A tyrosine on a surface loop of phosphoserine phosphatase 1 is the landmark of the site explored here, sharing it with a phenylalanine, an arginine and several acidic side chains. The binder is a nanobody, and each variant makes one swap in the parent, the best design so far. The structures and binding outcomes described here are all computed predictions, not measurements.

Target sequence: MKYLILVRHAKSDWGNPSLRDFDRPLNERGKKDAPEMAGRLKSKKIKIDGIYTSAAKRAAKTAKAFAETMDIKNKHFHFKEDLYLASPEIFQEVITDADNDYETIALFSHNEGITYFANRLTNVRIDNIPTCGVFAVKINCDRWKDFEKAEKEFWFFDYPKNVTTAS

Starting nanobody: EVQLVESGGGLVQPGGSLRLSCAASGFTFSRSPMYWVRQAPGKGLEWVSEINGRTNITKYPDSVKGRFTISRDNAKNTLYLQMNSLRPEDTAVYYCAKLRLTFYGVTGDYRGQGTLVTVSS

Folding the sequences together gives this model.
């Protein structure tokens, strides 16, 4: 059994129009939400073995907050240029190439591709993954390269304003 | 080794057009976001366009939106900037750029030598 966690980057700052999109940072809410959402995963006893993140500043900072909160070592933290504004096909490629020593992986990326991809995985349909939203599925396979044809089961969906999962 | 070589700059009258090219090597061009940045005399670097590697999503600041078009040819490892309706304030050295991504994250950009665009009556 493999476990896939999809995370949309936390809320970003639009206040400096001279920054290129790639360099746009988290805003104050995003800086707060990222460690809080990571803390919710930790309280569920979820262990992330590997992180694959877009290298865009907002996604990388979100992923680093998760790594720090969940005690994930740098050797298990990977930048994937392809995850910047990725399409669903790119998500599938990153997952199928993931390290098989990882049972649980988390991918950090952007809308709208991340929402479109999440809606392909199971019979669960969501309108939108909000910023710092976490969409998770269980994959009935032993190897990530078998991901595409493997049976997939919805696990959970959580996001900063979801008060029903707050402890 | 990452190499970026810009060309196509020159002297043009206001309202004119130019097309810049950037030959790229030393990395997987088709997967890399690419950028054009410029530096006017006595000013800092200003980004002027971005294109995604795989999705071809493009982005522009308001100063050039509608006038400049970034494009790429992945078969030729070449990045382009089509500049229309040029203004004197577009006068600058134009650089093609790629992120320098390391194991520790983004540490800056690779840039070429630049190509000079002068917009003058």
């Amino acid at each position: 059994m493999k476990y896939l966690i999809l995370v949309r980057h936390a809320k970003s700052d639009w206040g400096n129009p001279s920054l290129r999109d790639f360099d746009r940072p988290l805003n104050e809410r995003g800086k707060k939400d990222a460690p809080e959402m990571a803390g919710r995963l930790k309280s569920k006893k979820i262990k992330i073995d590997g992180i694959y993140t877009s290298a865009a500043k907002r996604a990388a900072k979100t992923a680093k907050a998760f790594a720090e909160t969940m005690d994930i070592k740098n050797k298990h933290f990977h930048f994937k240029e392809d995850l910047y504004l990725a399409s669903p096909e790119i998500f599938q490629e990153v997952i199928t190439d993931a390290d098989n020593d990882y049972e649980t992986i988390a991918l950090f990326s952007h809308n709208e591709g991340i929402t479109y991809f999440a809606n392909r995985l199971t019979n669960v349909r969501i309108d939108n993954i909000p910023t710092c939203g976490v969409f998770a599925v269980k994959i009935n396979c032993d190897r990530w390269k078998d991901f595409e044809k493997a049976e997939k089961e919805f696990w959970f969906f959580d996001y900063p304003k979801n008060v029903t999962t707050a402890s | 080794e990452v190499q970026l070589v810009e060309s196509g700059g020159g002297l043009v009258q206001p309202g004119g057009s130019l097309r810049l090219s950037c030959a790229a090597s030393g990395f997987t061009f088709s997967r890399s976001p690419m950028y054009w940045v410029r530096q006017a005399p006595g000013k800092g670097l200003e980004w002027v366009s971005e294109i995604n590697g795989r999705t071809n999503i493009t982005k522009y600041p308001d100063s050039v939106k509608g006038r400049f078009t970034i494009s790429r040819d992945n078969a030729k490892n070449t990045l382009y900037l089509q500049m229309n309706s040029l203004r004197p304030e577009d006068t600058a050295v134009y650089y093609c750029a790629k992120l320098r991504l390391t194991f520790y994250g983004v540490t800056g950009d690779y840039r070429g030598q630049g190509t000079l665009v002068t917009v003058s009556s």

Numbering runs sequentially along each chain, not by an antibody scheme. In the starting model, the nanobody's CDR1 and CDR2 loops meet that tyrosine, Tyr84, while CDR3 reaches the target's Phe22, Phe79 and Glu81.

## Glu50 to Tyr

Q: What happens when we swap the binder's glutamate 50 to tyrosine, in CDR2?

A: The predicted effect is strongly negative. Glu50 rests against target Tyr84 and hydrogen-bonds to it, whereas the variant cannot be placed on the target with any confidence. The ring may be too bulky, but there is no reliable structure to check.

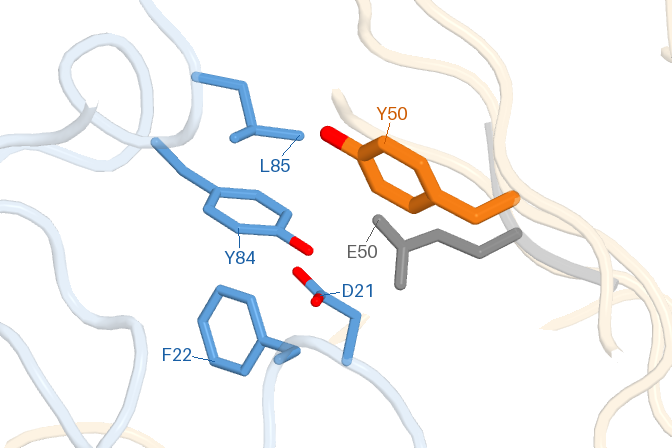
Binder glutamate 50 (gray) to tyrosine (orange), with target Asp21, Phe22, Tyr84 and Leu85 in blue. Dashes in these pictures mark polar contacts in a single prediction; the text follows the consensus of the predictions, so the two can differ.

## Glu50 to Ile

Q: And glutamate 50 to isoleucine?

A: This variant ranks worse. Isoleucine removes a negative charge near target Asp21 and packs against Asp21 and Tyr84, but it cannot hydrogen-bond to the tyrosine. Binder Arg54 also loses its salt bridge to target Asp82. These polar links seem to outweigh the repulsion, and Glu50 stays.

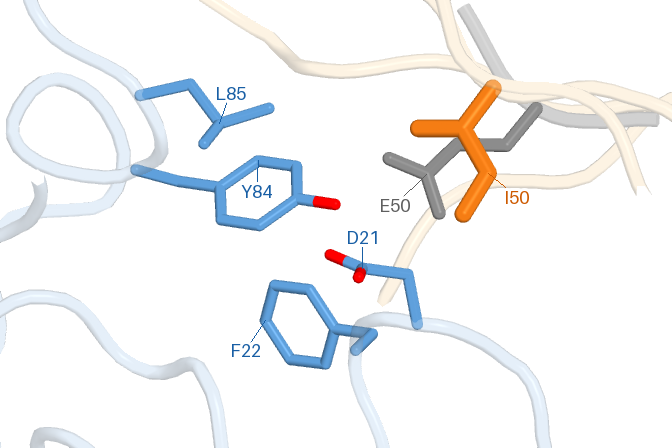
Binder glutamate 50 to isoleucine, beside target Asp21, Phe22, Tyr84 and Leu85.

## Thr55 to Val

Q: Further along CDR2, how does threonine 55 to valine fare?

A: It is predicted to impair binding. Threonine sits against target Ala86, while valine only grazes Ser87, and binder Asn52 shifts its hydrogen bond from the backbone of target Tyr84 to that of Leu85. Since the shapes are similar, losing the hydroxyl may be what unsettles the loop.

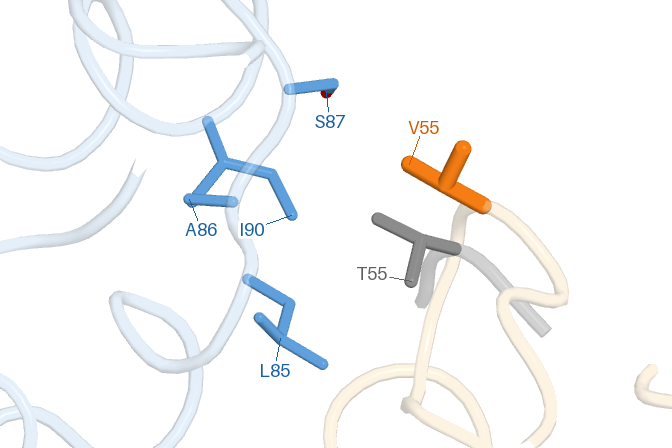
Binder threonine 55 to valine, with target Leu85, Ala86, Ser87 and Ile90.

## Asn52 to Asp

Q: What does asparagine 52 to aspartate do in the same loop?

A: The swap is predicted to be deleterious. Asparagine's hydrogen bond to the backbone of target Tyr84 disappears, leaving faint contact with Tyr84 and Leu85. Aspartate lacks the amide donor and brings a negative charge to an acidic site, and either could contribute.

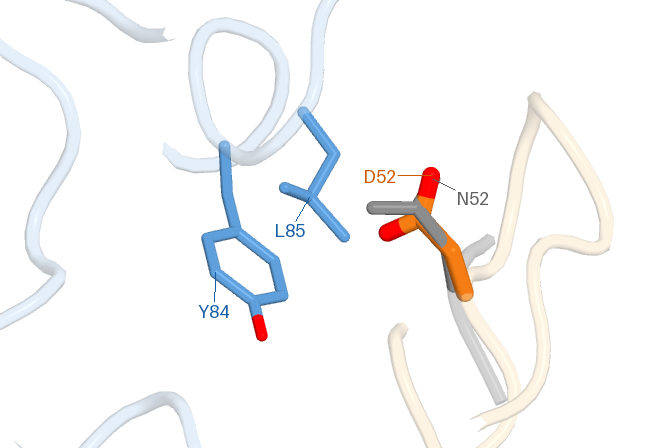
Binder asparagine 52 to aspartate, next to target Tyr84 and Leu85.

## Tyr104 to Phe

Q: Over in CDR3, what comes of tyrosine 104 to phenylalanine?

A: It is predicted to be neutral, so the parent stays. Either ring only brushes target Phe79, suggesting that the hydroxyl has little to do at the interface.

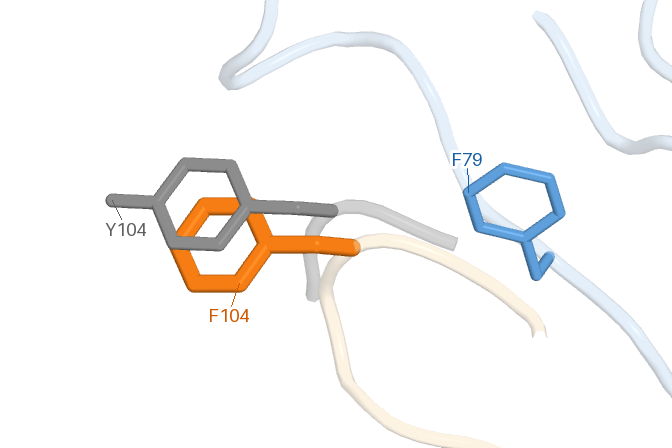
Binder tyrosine 104 to phenylalanine, near target Phe79.

## Ser32 to His

Q: How about serine 32 to histidine, in CDR1?

A: The variant ranks about level with the parent and is not kept. Serine hardly reaches target Glu81, whereas histidine leans on it and forms a hydrogen bond. The contacts do not explain why this brings no gain.

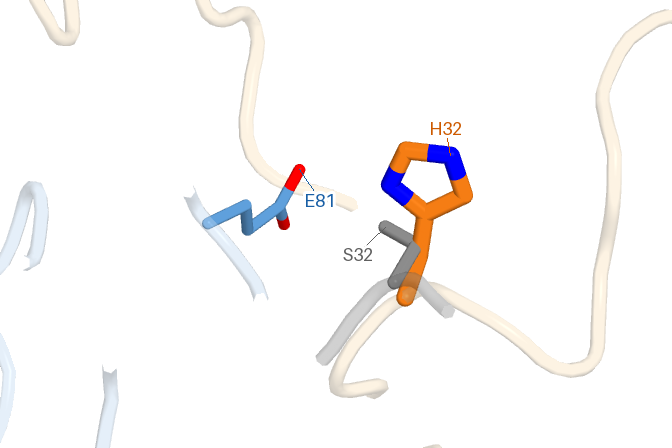
Binder serine 32 to histidine, with target Glu81.

## Pro33 to Leu

Q: Next door, what is the effect of proline 33 to leucine?

A: The predicted effect is positive, and this variant becomes the parent. Proline packs against target Glu81 and Tyr84. Leucine keeps the tyrosine contact, reaches target Phe22 and hydrogen-bonds to Glu81 through its backbone, which now has the NH that proline lacks.

These gains apparently outweigh losses elsewhere, including the salt bridge from binder Lys59 to target Asp21 and the packing of binder Glu50 against Tyr84.

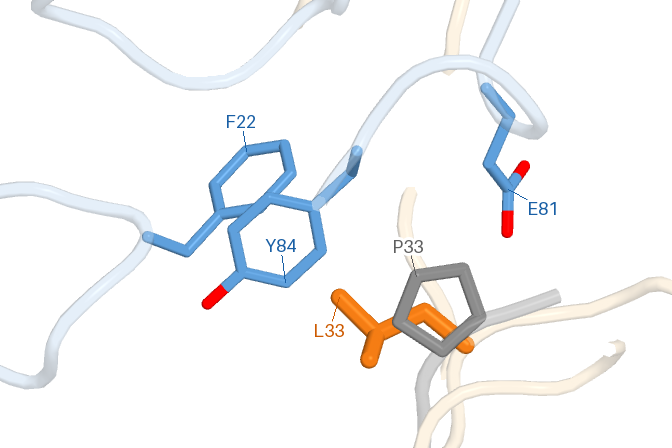
Binder proline 33 to leucine, among target Phe22, Glu81 and Tyr84.

## Leu99 to Asn

Q: With Leu33 in place, how does leucine 99 to asparagine fare in CDR3?

A: It is predicted to improve binding and is carried forward. Leucine offers only packing against target Phe22. Asparagine retains that and adds hydrogen bonds to target Arg20 and Glu81, although binder Leu101 loses contact with target Ala55 and Glu81. An amide both donates and accepts hydrogen bonds, which plausibly suits a spot between opposite charges.

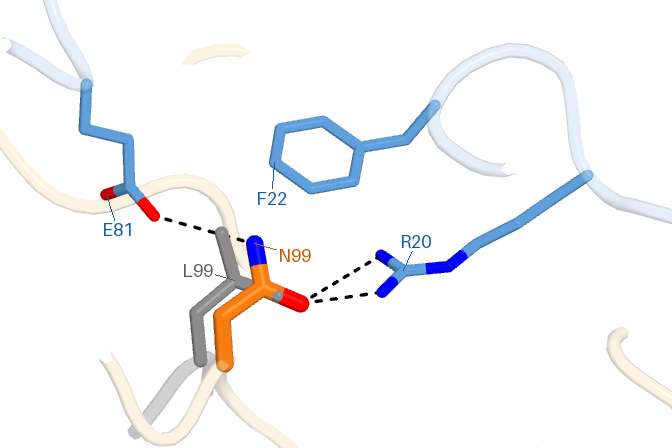
Binder leucine 99 to asparagine, with target Arg20, Phe22 and Glu81.

## Phe103 to Glu

Q: What follows from phenylalanine 103 to glutamate, also in CDR3?

A: The ranking is essentially unchanged, and Phe103 stays. The ring lies against target Asn74, while glutamate merely skims Phe79. Tolerance of such different chemistry suggests that the Asn74 contact counts for little.

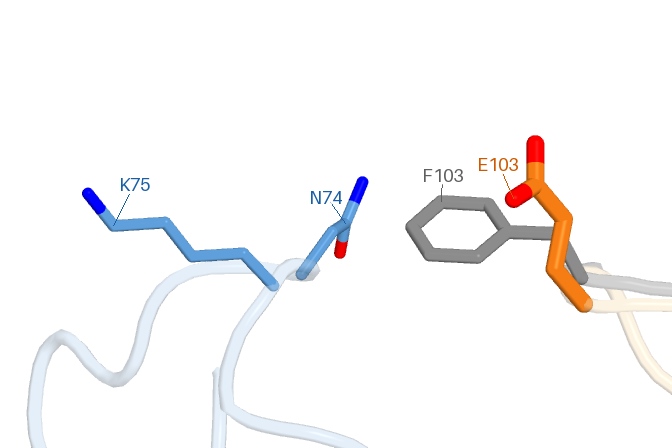
Binder phenylalanine 103 to glutamate, near target Asn74 and Lys75.

## Asn99 to Tyr

Q: What if we swap the new asparagine 99 to tyrosine?

A: The variant ranks worse. Tyrosine packs against target Phe22, Ala55 and Glu81, and binder Lys98 gains a salt bridge to Glu81, but asparagine's hydrogen bonds to target Arg20 and Glu81 are gone. As with leucine, packing alone seems less useful here than a compact polar group.

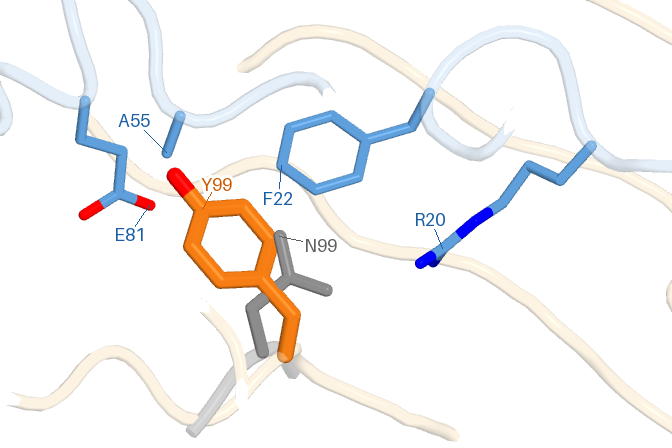
Binder asparagine 99 to tyrosine, among target Arg20, Phe22, Ala55 and Glu81.

## Tyr104 to Trp

Q: How does CDR3 respond to tyrosine 104 to tryptophan?

A: This swap is predicted to be neutral and is left behind. Like tyrosine, the larger ring makes only glancing contact with target Phe79, as expected for a position on the rim of the interface.

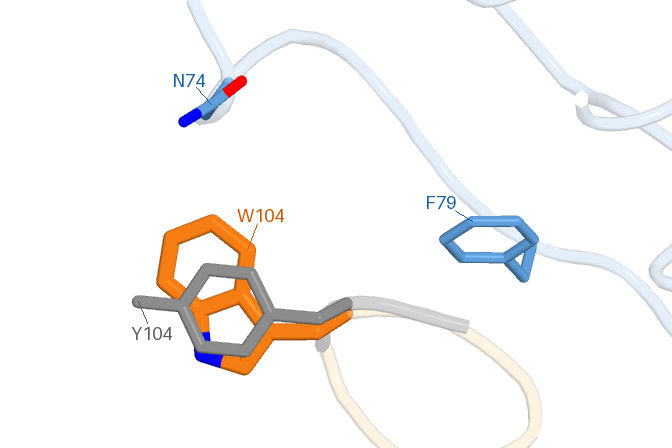
Binder tyrosine 104 to tryptophan, with target Asn74 and Phe79.

## Gly105 to Tyr

Q: One residue along, what about glycine 105 to tyrosine?

A: The predicted effect is negative. Glycine scarcely meets target Phe79, and tyrosine adds only a light touch on Lys64. Binder Leu101 regains packing with target Ala55 and Glu81, but binder Asn99 loses its hydrogen bond to Glu81. The loop may depend on glycine's flexibility, though the contacts leave the cause open.

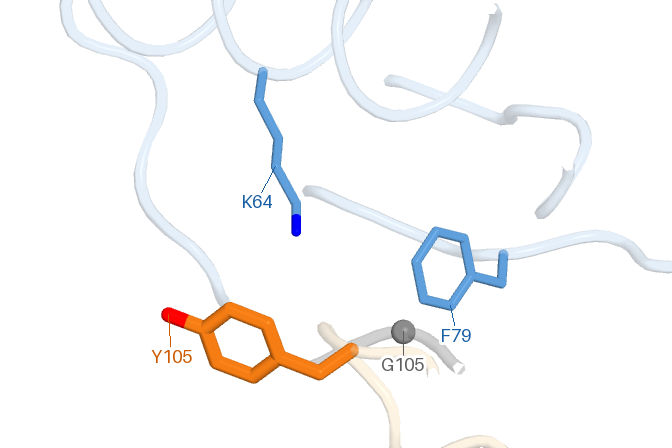
Binder glycine 105 to tyrosine, near target Lys64 and Phe79.

## Leu33 to Ile

Q: Back in CDR1, what does leucine 33 to isoleucine do?

A: It is predicted to be deleterious, so Leu33 remains. Isoleucine packs against target Phe22, Glu81 and Tyr84, but both its backbone and binder Asn99 lose their hydrogen bonds to Glu81. Branching close to the main chain may disturb that geometry. Proline also lacks the backbone bond, which hints that it is part of leucine's advantage.

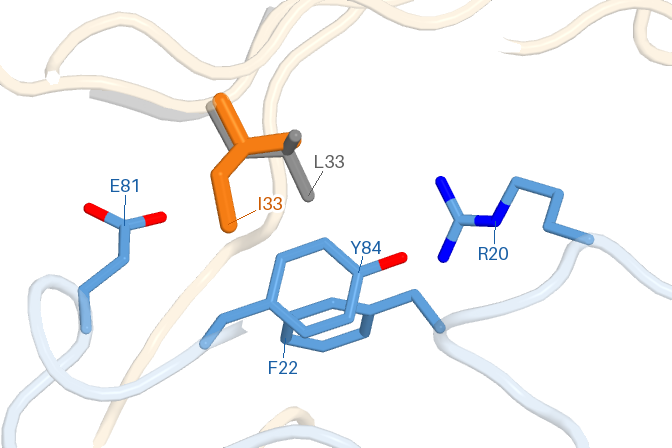
Binder leucine 33 to isoleucine, with target Arg20, Phe22, Glu81 and Tyr84.

## Thr55 to Ser

Q: In CDR2, how does threonine 55 to serine compare?

A: It ranks worse than the parent. Threonine in this parent only grazes target Leu85, Ser87 and Ile90, and serine is similarly loose against Leu85, Ala86 and Ser87. Such faint contacts do not explain the result. Taken with valine, it suggests that threonine's methyl and hydroxyl both help shape the loop.

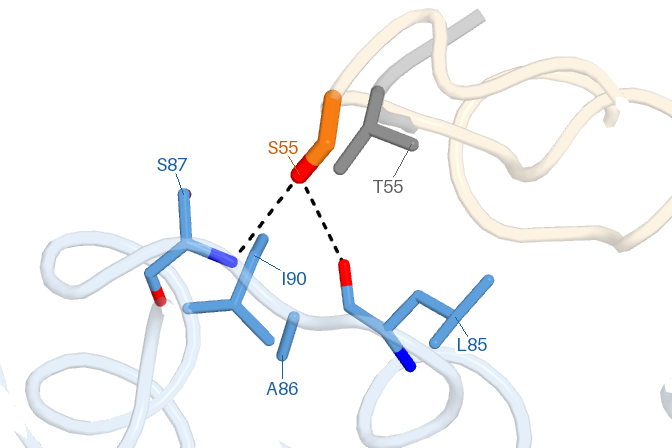
Binder threonine 55 to serine, beside target Leu85, Ala86, Ser87 and Ile90.

## Asn52 to Val

Q: What happens with asparagine 52 to valine, in the same loop?

A: The swap is predicted to be beneficial and is kept. Valine trades the hydrogen bond to the backbone of target Tyr84 for packing against Tyr84 and Leu85. Binder Glu50 gains a salt bridge to target Arg20, while binder Asn99 loses its bond to target Glu81. With valine ahead of asparagine, and asparagine ahead of aspartate, this spot appears to prefer a nonpolar side chain.

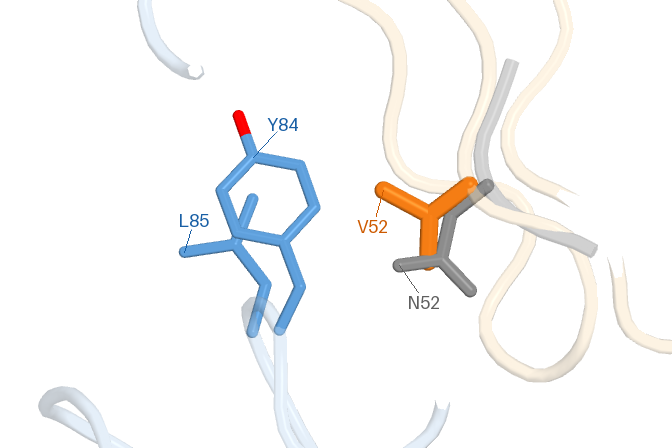
Binder asparagine 52 to valine, next to target Tyr84 and Leu85.

## What this target wants

The best design overall combines proline 33 to leucine, leucine 99 to asparagine and asparagine 52 to valine. It ranks far better than the start, and its interface is predicted with confidence.

Final nanobody: EVQLVESGGGLVQPGGSLRLSCAASGFTFSRSLMYWVRQAPGKGLEWVSEIVGRTNITKYPDSVKGRFTISRDNAKNTLYLQMNSLRPEDTAVYYCAKNRLTFYGVTGDYRGQGTLVTVSS

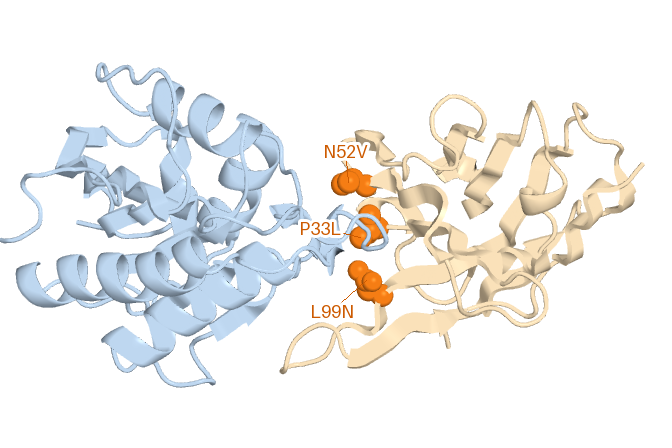
The final complex, with the target in pale blue, the binder in pale orange and the side chains that differ from the start as orange spheres.

The predictions favor modestly sized aliphatic side chains against the target's Phe22, Tyr84 and Leu85. On the binder, that means valine at 52 and leucine at 33, whose backbone also bonds to target Glu81. They favor a compact amide at binder position 99, reaching target Arg20 while touching Phe22, and glutamate at 50, pairing with target Arg20 and Tyr84.

Around this core, binder Arg31 and Arg54 form salt bridges with target Asp82 and Glu93, and binder Tyr35, Trp47, Ile57, Leu101 and Val106 add packing, though no variant tests them. Binder positions 32, 103 and 104 accept the swaps tried without gain.

The predictions argue against tyrosine or isoleucine at binder position 50, aspartate at 52, proline or isoleucine at 33, and leucine or tyrosine at 99. They also favor leaving the binder's Thr55 and Gly105 alone, a reminder that a residue with little contact is not always free to change.